How does a small protein grip a surface made of strands and loops? Exposed backbone needs hydrogen-bond partners, hydrophobic side chains need cover, and charged groups need compensation for any water they lose. This is the problem that a NigD-like C-terminal beta sandwich domain-containing protein from Prevotellaceae poses for our 91-residue minibinder.

The target: MQKLNKAGLVATISLCLPLLLACSKNSYDDGDGRFSYLRADFVEAPAQQHSITFAVTDAGDTLRFAPSFTAPWLARHDTLYRALLYHQPSSMTTTAVHQLIPIAVLPYIPRQRFGILYTDPVVFESAWLSTRRQYLNIGLALKTGKQENGIHYQQLSMVEMDSVMNGSQLQSVHLQLYHHQGGVPEYYSTHGYISIPIRHLPQGCRIKLSIKTYQGYIHRDFIL

The starting binder: MDFYYDFDDDDPNYDLLSEETIKKAQEQMGDNNLLQLIILVVSLKGKPLYILSAFDLDTEEDAYFLYDIMEGKILKESKAPMDVYGEFYSR

Computed backbone of the complex, before any changes:
Amino acid sequence: MQKLNKAGLVATISLCLPLLLACSKNSYDDGDGRFSYLRADFVEAPAQQHSITFAVTDAGDTLRFAPSFTAPWLARHDTLYRALLYHQPSSMTTTAVHQLIPIAVLPYIPRQRFGILYTDPVVFESAWLSTRRQYLNIGLALKTGKQENGIHYQQLSMVEMDSVMNGSQLQSVHLQLYHHQGGVPEYYSTHGYISIPIRHLPQGCRIKLSIKTYQGYIHRDFIL
Amino acid sequence: MDFYYDFDDDDPNYDLLSEETIKKAQEQMGDNNLLQLIILVVSLKGKPLYILSAFDLDTEEDAYFLYDIMEGKILKESKAPMDVYGEFYSR
């Protein structure tokens, strides 16, 4: 067995795309492992004094952690993490944390804050509104690979291309995924999620999402 | 938590991903044997930030950074991603 099974190791440095840990644990379904008992939930998890004692799922269910999740890096009062929670429920309201993976939160940024708008392709996997419409979630993969020399950056952001007003009411917003491959090789896929905060958008607003993929553009509409 | 980005038309650093802006961040990171770095451009309470991730080929360890674009300084550096996300969310 080759130690190069850590091809995903390079992809695990994707802080903004915490998918390799999730994919290596969630996408496996052989029917005999403990992974068939894990749940995955998108959550907001408030931390206080280096501890998280519960999380709220996108559906609004409160899950109490037994035991509490602690770590020295949980440093601040009133910190609210956006995360993907892998866990084993012990009841309807109590769970054991297996893994808590940060999800990148990409507040969209006006087009004029960017010079060149790069739309290098990504692998598009999913897009949906969270149940209570706090986030537009996007599942995607970036292609990456080993580089022998130099520092190369992929760049990712969400761009507000335009908006449509009806009087003083925002009718729609057009969001374009910004992606610059930046000379990073395309040998492996690293999968992940991003969350776009949308709580501030009015009811009835249309979100028009555009993502360049290897097969051309994907366009998705959401009505709040 | 307010993730909305406020734009000021008079902001002299309007291109958040110019070569100059990125180079300033890279200089603060130090080690140039980093592989497959990803830059997220995000905002928090109107402040634009980078979240940077890399793999150090010499140590074979992950490295994560929270970088304040306007101040031009690293706010948090860690080998653990939750340290950087926690610092980002706490601001």

Every structure here, and every verdict on binding, is computed rather than measured. Each candidate is built from the incumbent, the best design so far, and compared with it.

True or false: Y14E, A54I and Y64R together change binding very little.

Prediction: False; binding deteriorates. In the incumbent, Tyr14 hydrogen-bonds through its backbone to target Arg113, while Ala54 and Tyr64 only graze target Ile13. The candidate cannot be placed reliably, so contacts do not tell us which mutation hurts.

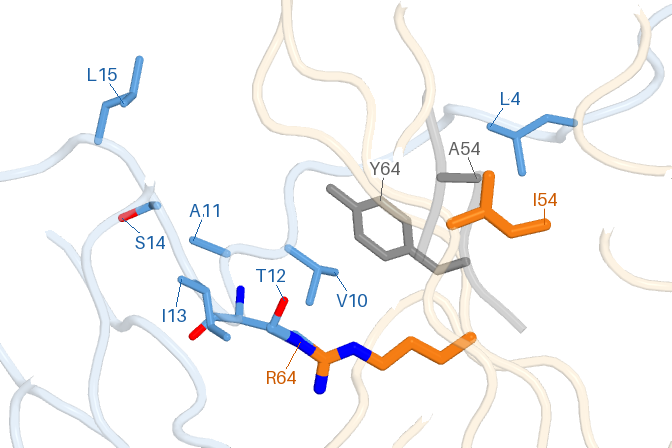
Y64R and A54I near target Ile13 and Ser14, with old side chains gray, new ones orange and target residues blue. Only one of the repeated predictions is pictured each time, with dashes for its possible hydrogen bonds; the text counts only contacts that most of the models share.

Does Y85F enhance binding?

Prediction: No, it reduces binding. The binder's helical Tyr85 rests against target Ala104. Phenylalanine keeps the ring and drops the hydroxyl, suggesting that the hydroxyl matters, but there is no trustworthy pose to show why.

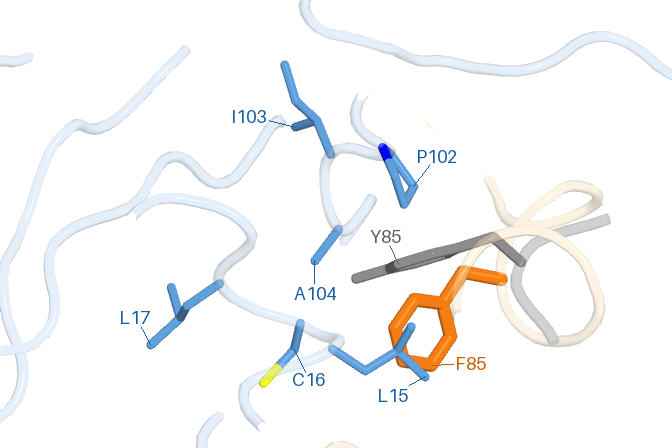
Y85F laid onto the incumbent's pose, near target Pro102, Ile103 and Ala104.

Tighter or looser binding after V41T and Y89V?

Prediction: Looser. Binder Val41 pairs its backbone with target Leu156 and touches Ile109 and Ser157. Binder Tyr89 lies against target Leu80, Arg82 and Val105, hydrogen-bonding to the Arg82 backbone. Added polarity or the lost ring could be responsible, though the new pose is uncertain.

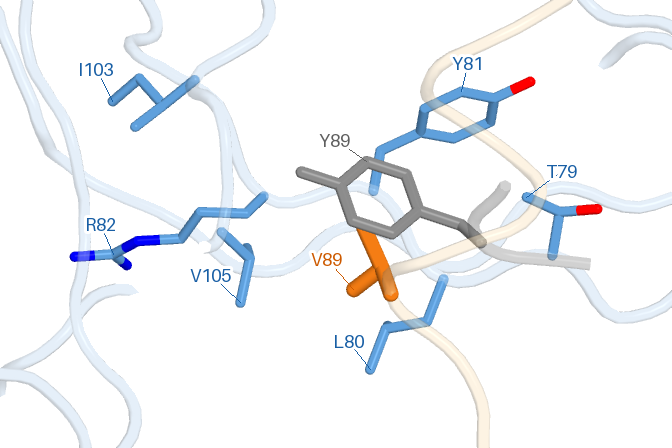
Y89V among target Leu80, Arg82 and Val105.

True or false: L17W, L35R and I38M leave binding much the same.

Prediction: False; it weakens. Binder Leu17 meets target Phe114, Gln155 and Tyr178; binder Leu35 meets target Gln147; binder Ile38 meets target Ser14 and Cys16. Larger or longer replacements may fit poorly, but no dependable structure singles one out.

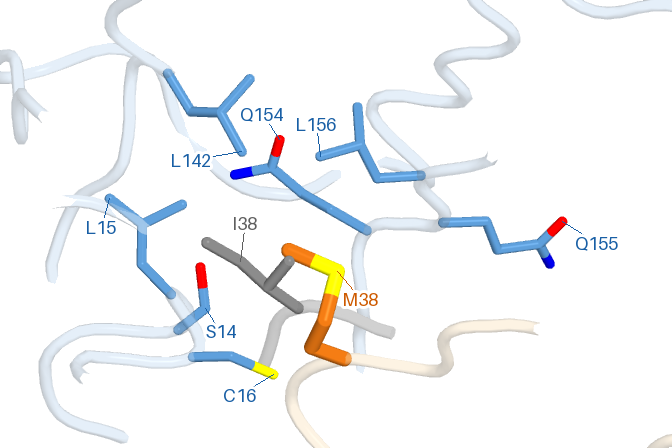
I38M near target Ser14, Cys16 and Gln154.

Does the D83R candidate bind more strongly?

Prediction: No, more weakly. Binder Asp83 only brushes target Trp73. That slight contact does not explain the cost of reversing the charge, and the arginine's placement is unresolved.

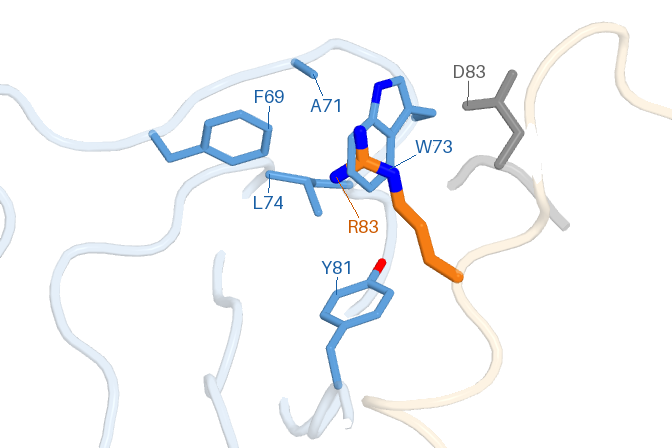
D83R laid onto the incumbent's pose, near target Trp73 and Leu74.

Tighter or looser after F3Y, Q36N and D83E?

Prediction: Much tighter. Binder Phe3 lies against target Pro107 and Pro197, whereas Tyr3 finds no steady partner. Binder residue 36 trades a hydrogen bond to target Thr144 for one to the Gly145 backbone, and touches Leu15. The binder's longer Glu83 settles against target Trp73, and its neighbor Met82 gains contact with target Leu74 and a backbone hydrogen bond to Tyr81. Better seating of this helix may help, but no mutation can claim the credit alone. All three carry forward.

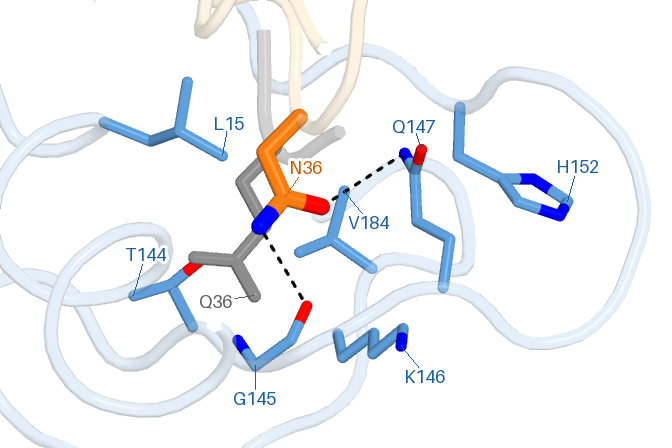
Q36N near target Leu15, Thr144 and Gly145.

True or false: against this new incumbent, D15E, I38F and Y64N make little difference.

Prediction: False; binding deteriorates sharply. Binder Asp15 touches target Phe114 and hydrogen-bonds to the Gly115 backbone, while the binder's Ile38 and Tyr64 make only glancing contacts. A longer acid might misplace that bond, but without a reliable pose this is conjecture.

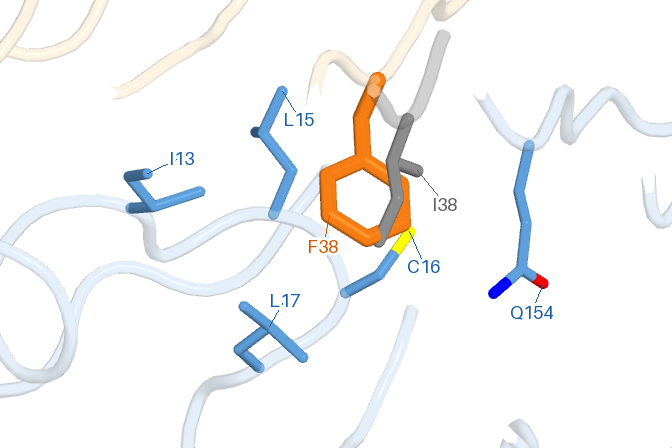
I38F near target Leu15, Cys16 and Gln154.

Does V42I enhance binding?

Prediction: No, it greatly reduces binding. Binder Val42 sits against target Pro107; isoleucine meets Leu106 instead. Elsewhere, binder Met82 loses its contact with target Leu74 and its bond to Tyr81. One extra methylene seems enough to disturb the wider fit.

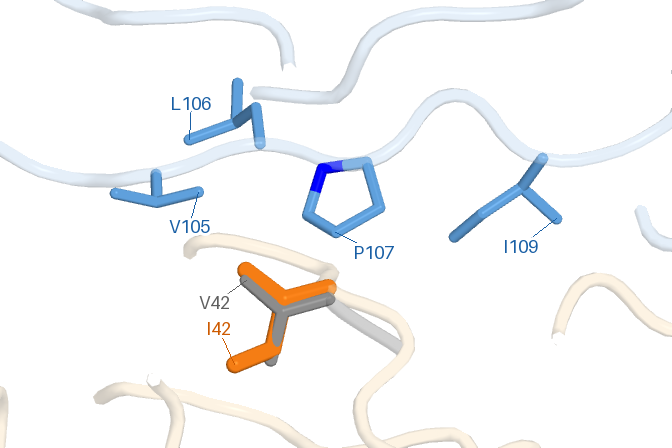
V42I beside target Leu106 and Pro107.

Tighter or looser after D31E, I39V and E83V?

Prediction: Much looser. Binder Asp31 has no steady partner, but binder Ile39 pairs with the backbone of target Gln154 and Leu156 and touches Tyr153 and Gln155. Binder Glu83 leans on target Trp73. The shorter valines may sacrifice packing, although the candidate's position is unclear.

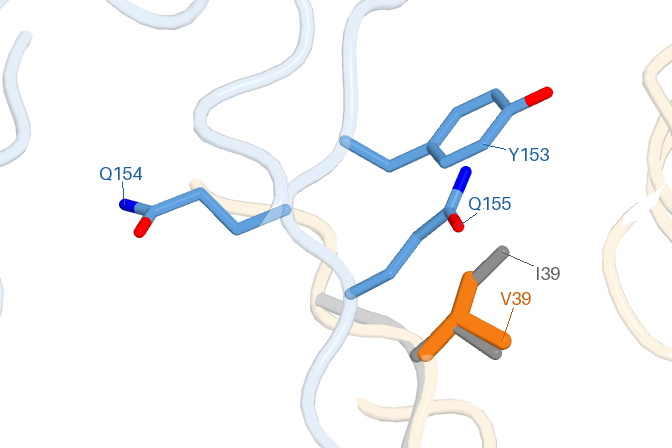
I39V beside target Tyr153, Gln154 and Gln155.

True or false: L35S, F55Y and Y85F hardly affect binding.

Prediction: False; binding declines. Binder residue 35 loosens its contact with target Lys146, and binder residue 55 leaves target Ala11. The ring at 85 stays on target Pro102 and Ala104. The binder shifts, and its new contacts elsewhere apparently fail to compensate.

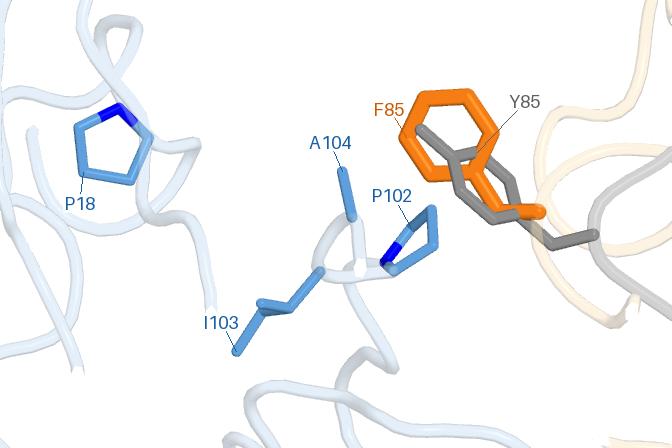
Y85F near target Pro18, Pro102 and Ala104.

Does Y85F alone improve the present incumbent?

Prediction: No, binding falls steeply. Either ring covers target Pro102 and Ala104, yet binder Met82 now loses target Leu74, and binder Glu83 loses target Trp73. The hydroxyl may help position the helix, although it shows no hydrogen bond to the target.

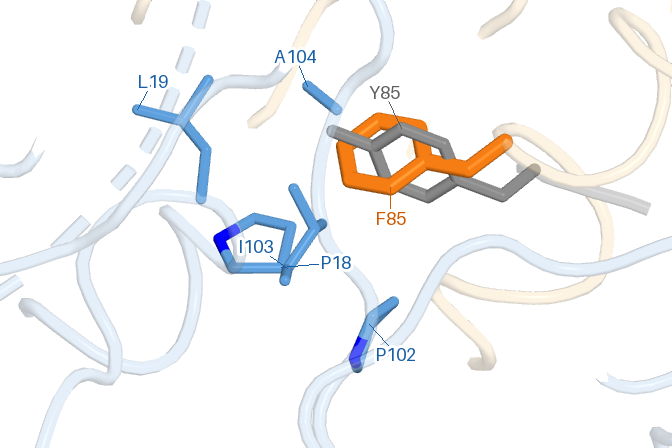
Y85F beside target Pro102, Ile103 and Ala104.

Tighter or looser after Y14M and L16P?

Prediction: Much looser. Binder residue 14 keeps its backbone bond to target Arg113. Binder Leu16 touches target Ile109 and bonds backbone to backbone with Arg113; proline gives up both and meets Phe114. Proline lacks an amide hydrogen and constrains the loop, making it the likelier culprit, though it is not tested alone.

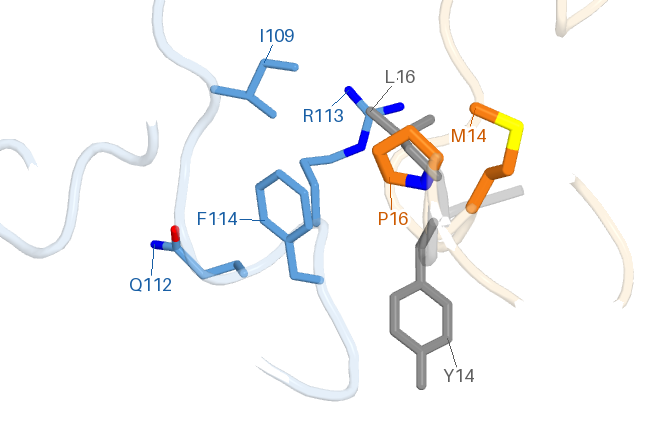
L16P and Y14M near target Ile109, Arg113 and Phe114.

True or false: F88Y changes binding very little.

Prediction: False; binding improves. Binder Phe88 scarcely reaches target Val105, whereas tyrosine presses against it and hydrogen-bonds to its backbone. The hydroxyl probably earns the gain: even a hydrophobic residue offers polar backbone atoms. This candidate becomes the incumbent.

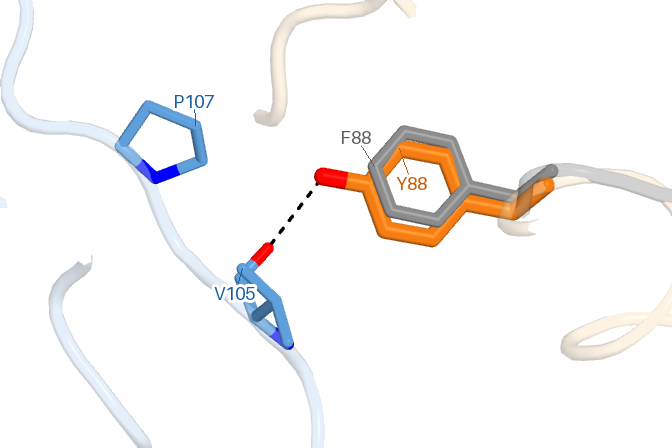
F88Y beside target Val105 and Pro107.

Does Y85N strengthen binding?

Prediction: No, it weakens binding greatly. The binder's Tyr85 covers target Pro102 and Ala104, but asparagine merely skims Leu80, and the pose shifts. Polarity without the ring appears insufficient.

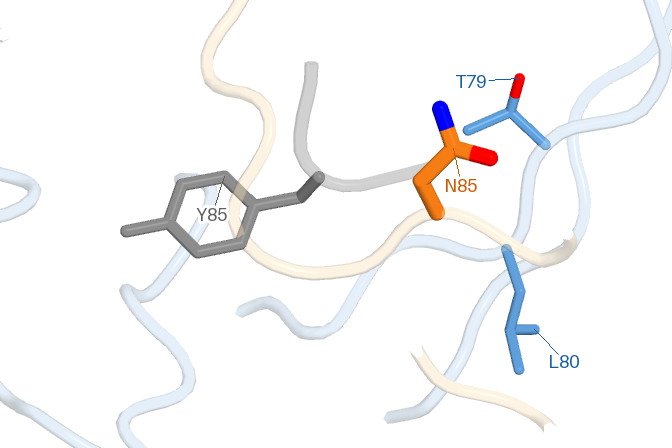
Y85N near target Thr79 and Leu80, with the old binder laid onto the new pose.

Tighter or looser after D9N and Y85F?

Prediction: Looser. Binder residue 9 has no lasting contact in either form. Phe85 keeps target Pro102 and Ala104 and even adds Ile103. These contacts do not explain the loss, but it matches the earlier removals of this hydroxyl.

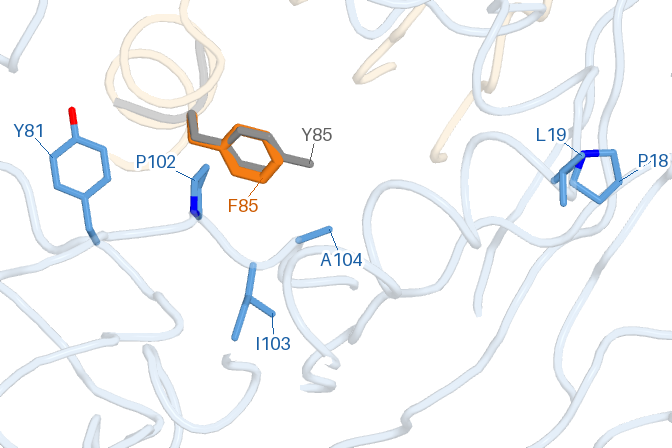
Y85F near target Tyr81, Pro102, Ile103 and Ala104.

True or false: L34Q and S90A leave binding nearly unchanged.

Prediction: False; binding improves. Binder Leu34 has no steady contact, and glutamine only grazes target Gly150; alanine at binder position 90 touches target Thr79 less than serine does. But the pose shifts. Binder Asn36 gains backbone pairing with target Gln154, and binder Leu35 moves from target Gln147 to Tyr153, while some other contacts lapse. The benefit may come from this rearrangement, with neither mutation isolated. Both are kept.

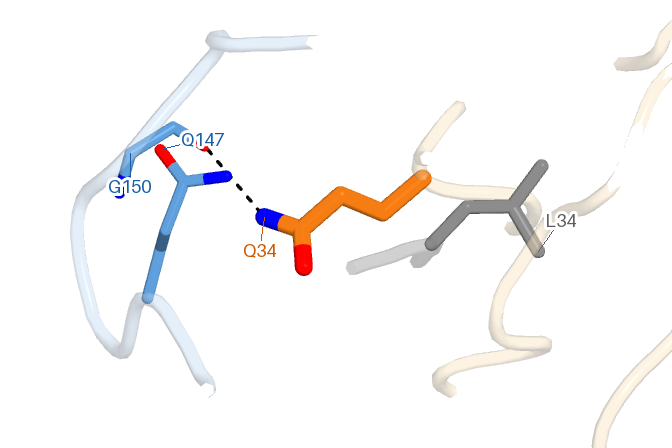
L34Q near target Gln147 and Gly150.

The best design overall thus carries F3Y, L34Q, Q36N, D83E, F88Y and S90A. Its interface is modelled with confidence, and it is predicted to bind far better than the start.

Its sequence: MDYYYDFDDDDPNYDLLSEETIKKAQEQMGDNNQLNLIILVVSLKGKPLYILSAFDLDTEEDAYFLYDIMEGKILKESKAPMEVYGEYYAR

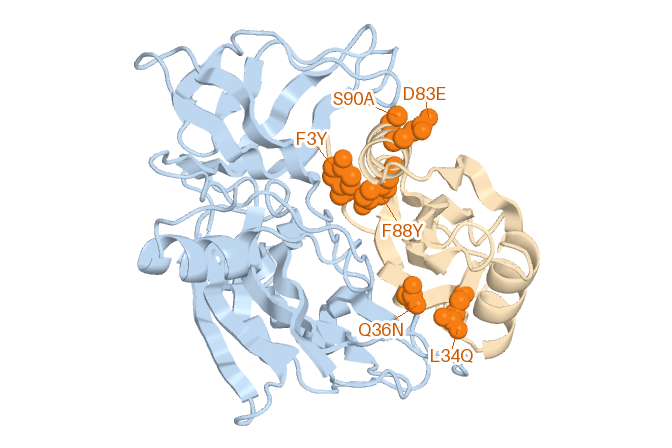
The final complex, with the target pale blue, the binder pale orange and side chains that differ from the start as orange spheres.

So what does this target want? The predictions favor a binder strand that pairs with target Gln154 and Leu156 and presents aliphatic side chains. In the final model, binder Ile38 and Leu40 take the pairing roles that Ile39 and Val41 hold at the start, joined by Asn36. Nearby, binder position 42 favors valine over isoleucine beside target Pro107.

They also favor a binder loop whose backbone at 14 and 16 bonds to target Arg113, with binder Asp15 reaching target Gly115 and binder Leu17 covering target Phe114 and Tyr178.

Along the binder's helix, they favor Met82 and Glu83 against target Trp73, then tyrosines at 85, 88 and 89. The first covers target Pro102 and Ala104, and the other two hydrogen-bond to the target's backbone. Single mutations argue against phenylalanine or asparagine at 85 and arginine at 83. Combined mutations warn, less conclusively, against proline at 16, smaller or more polar side chains in the pairing strand, and loss of the ring at 89.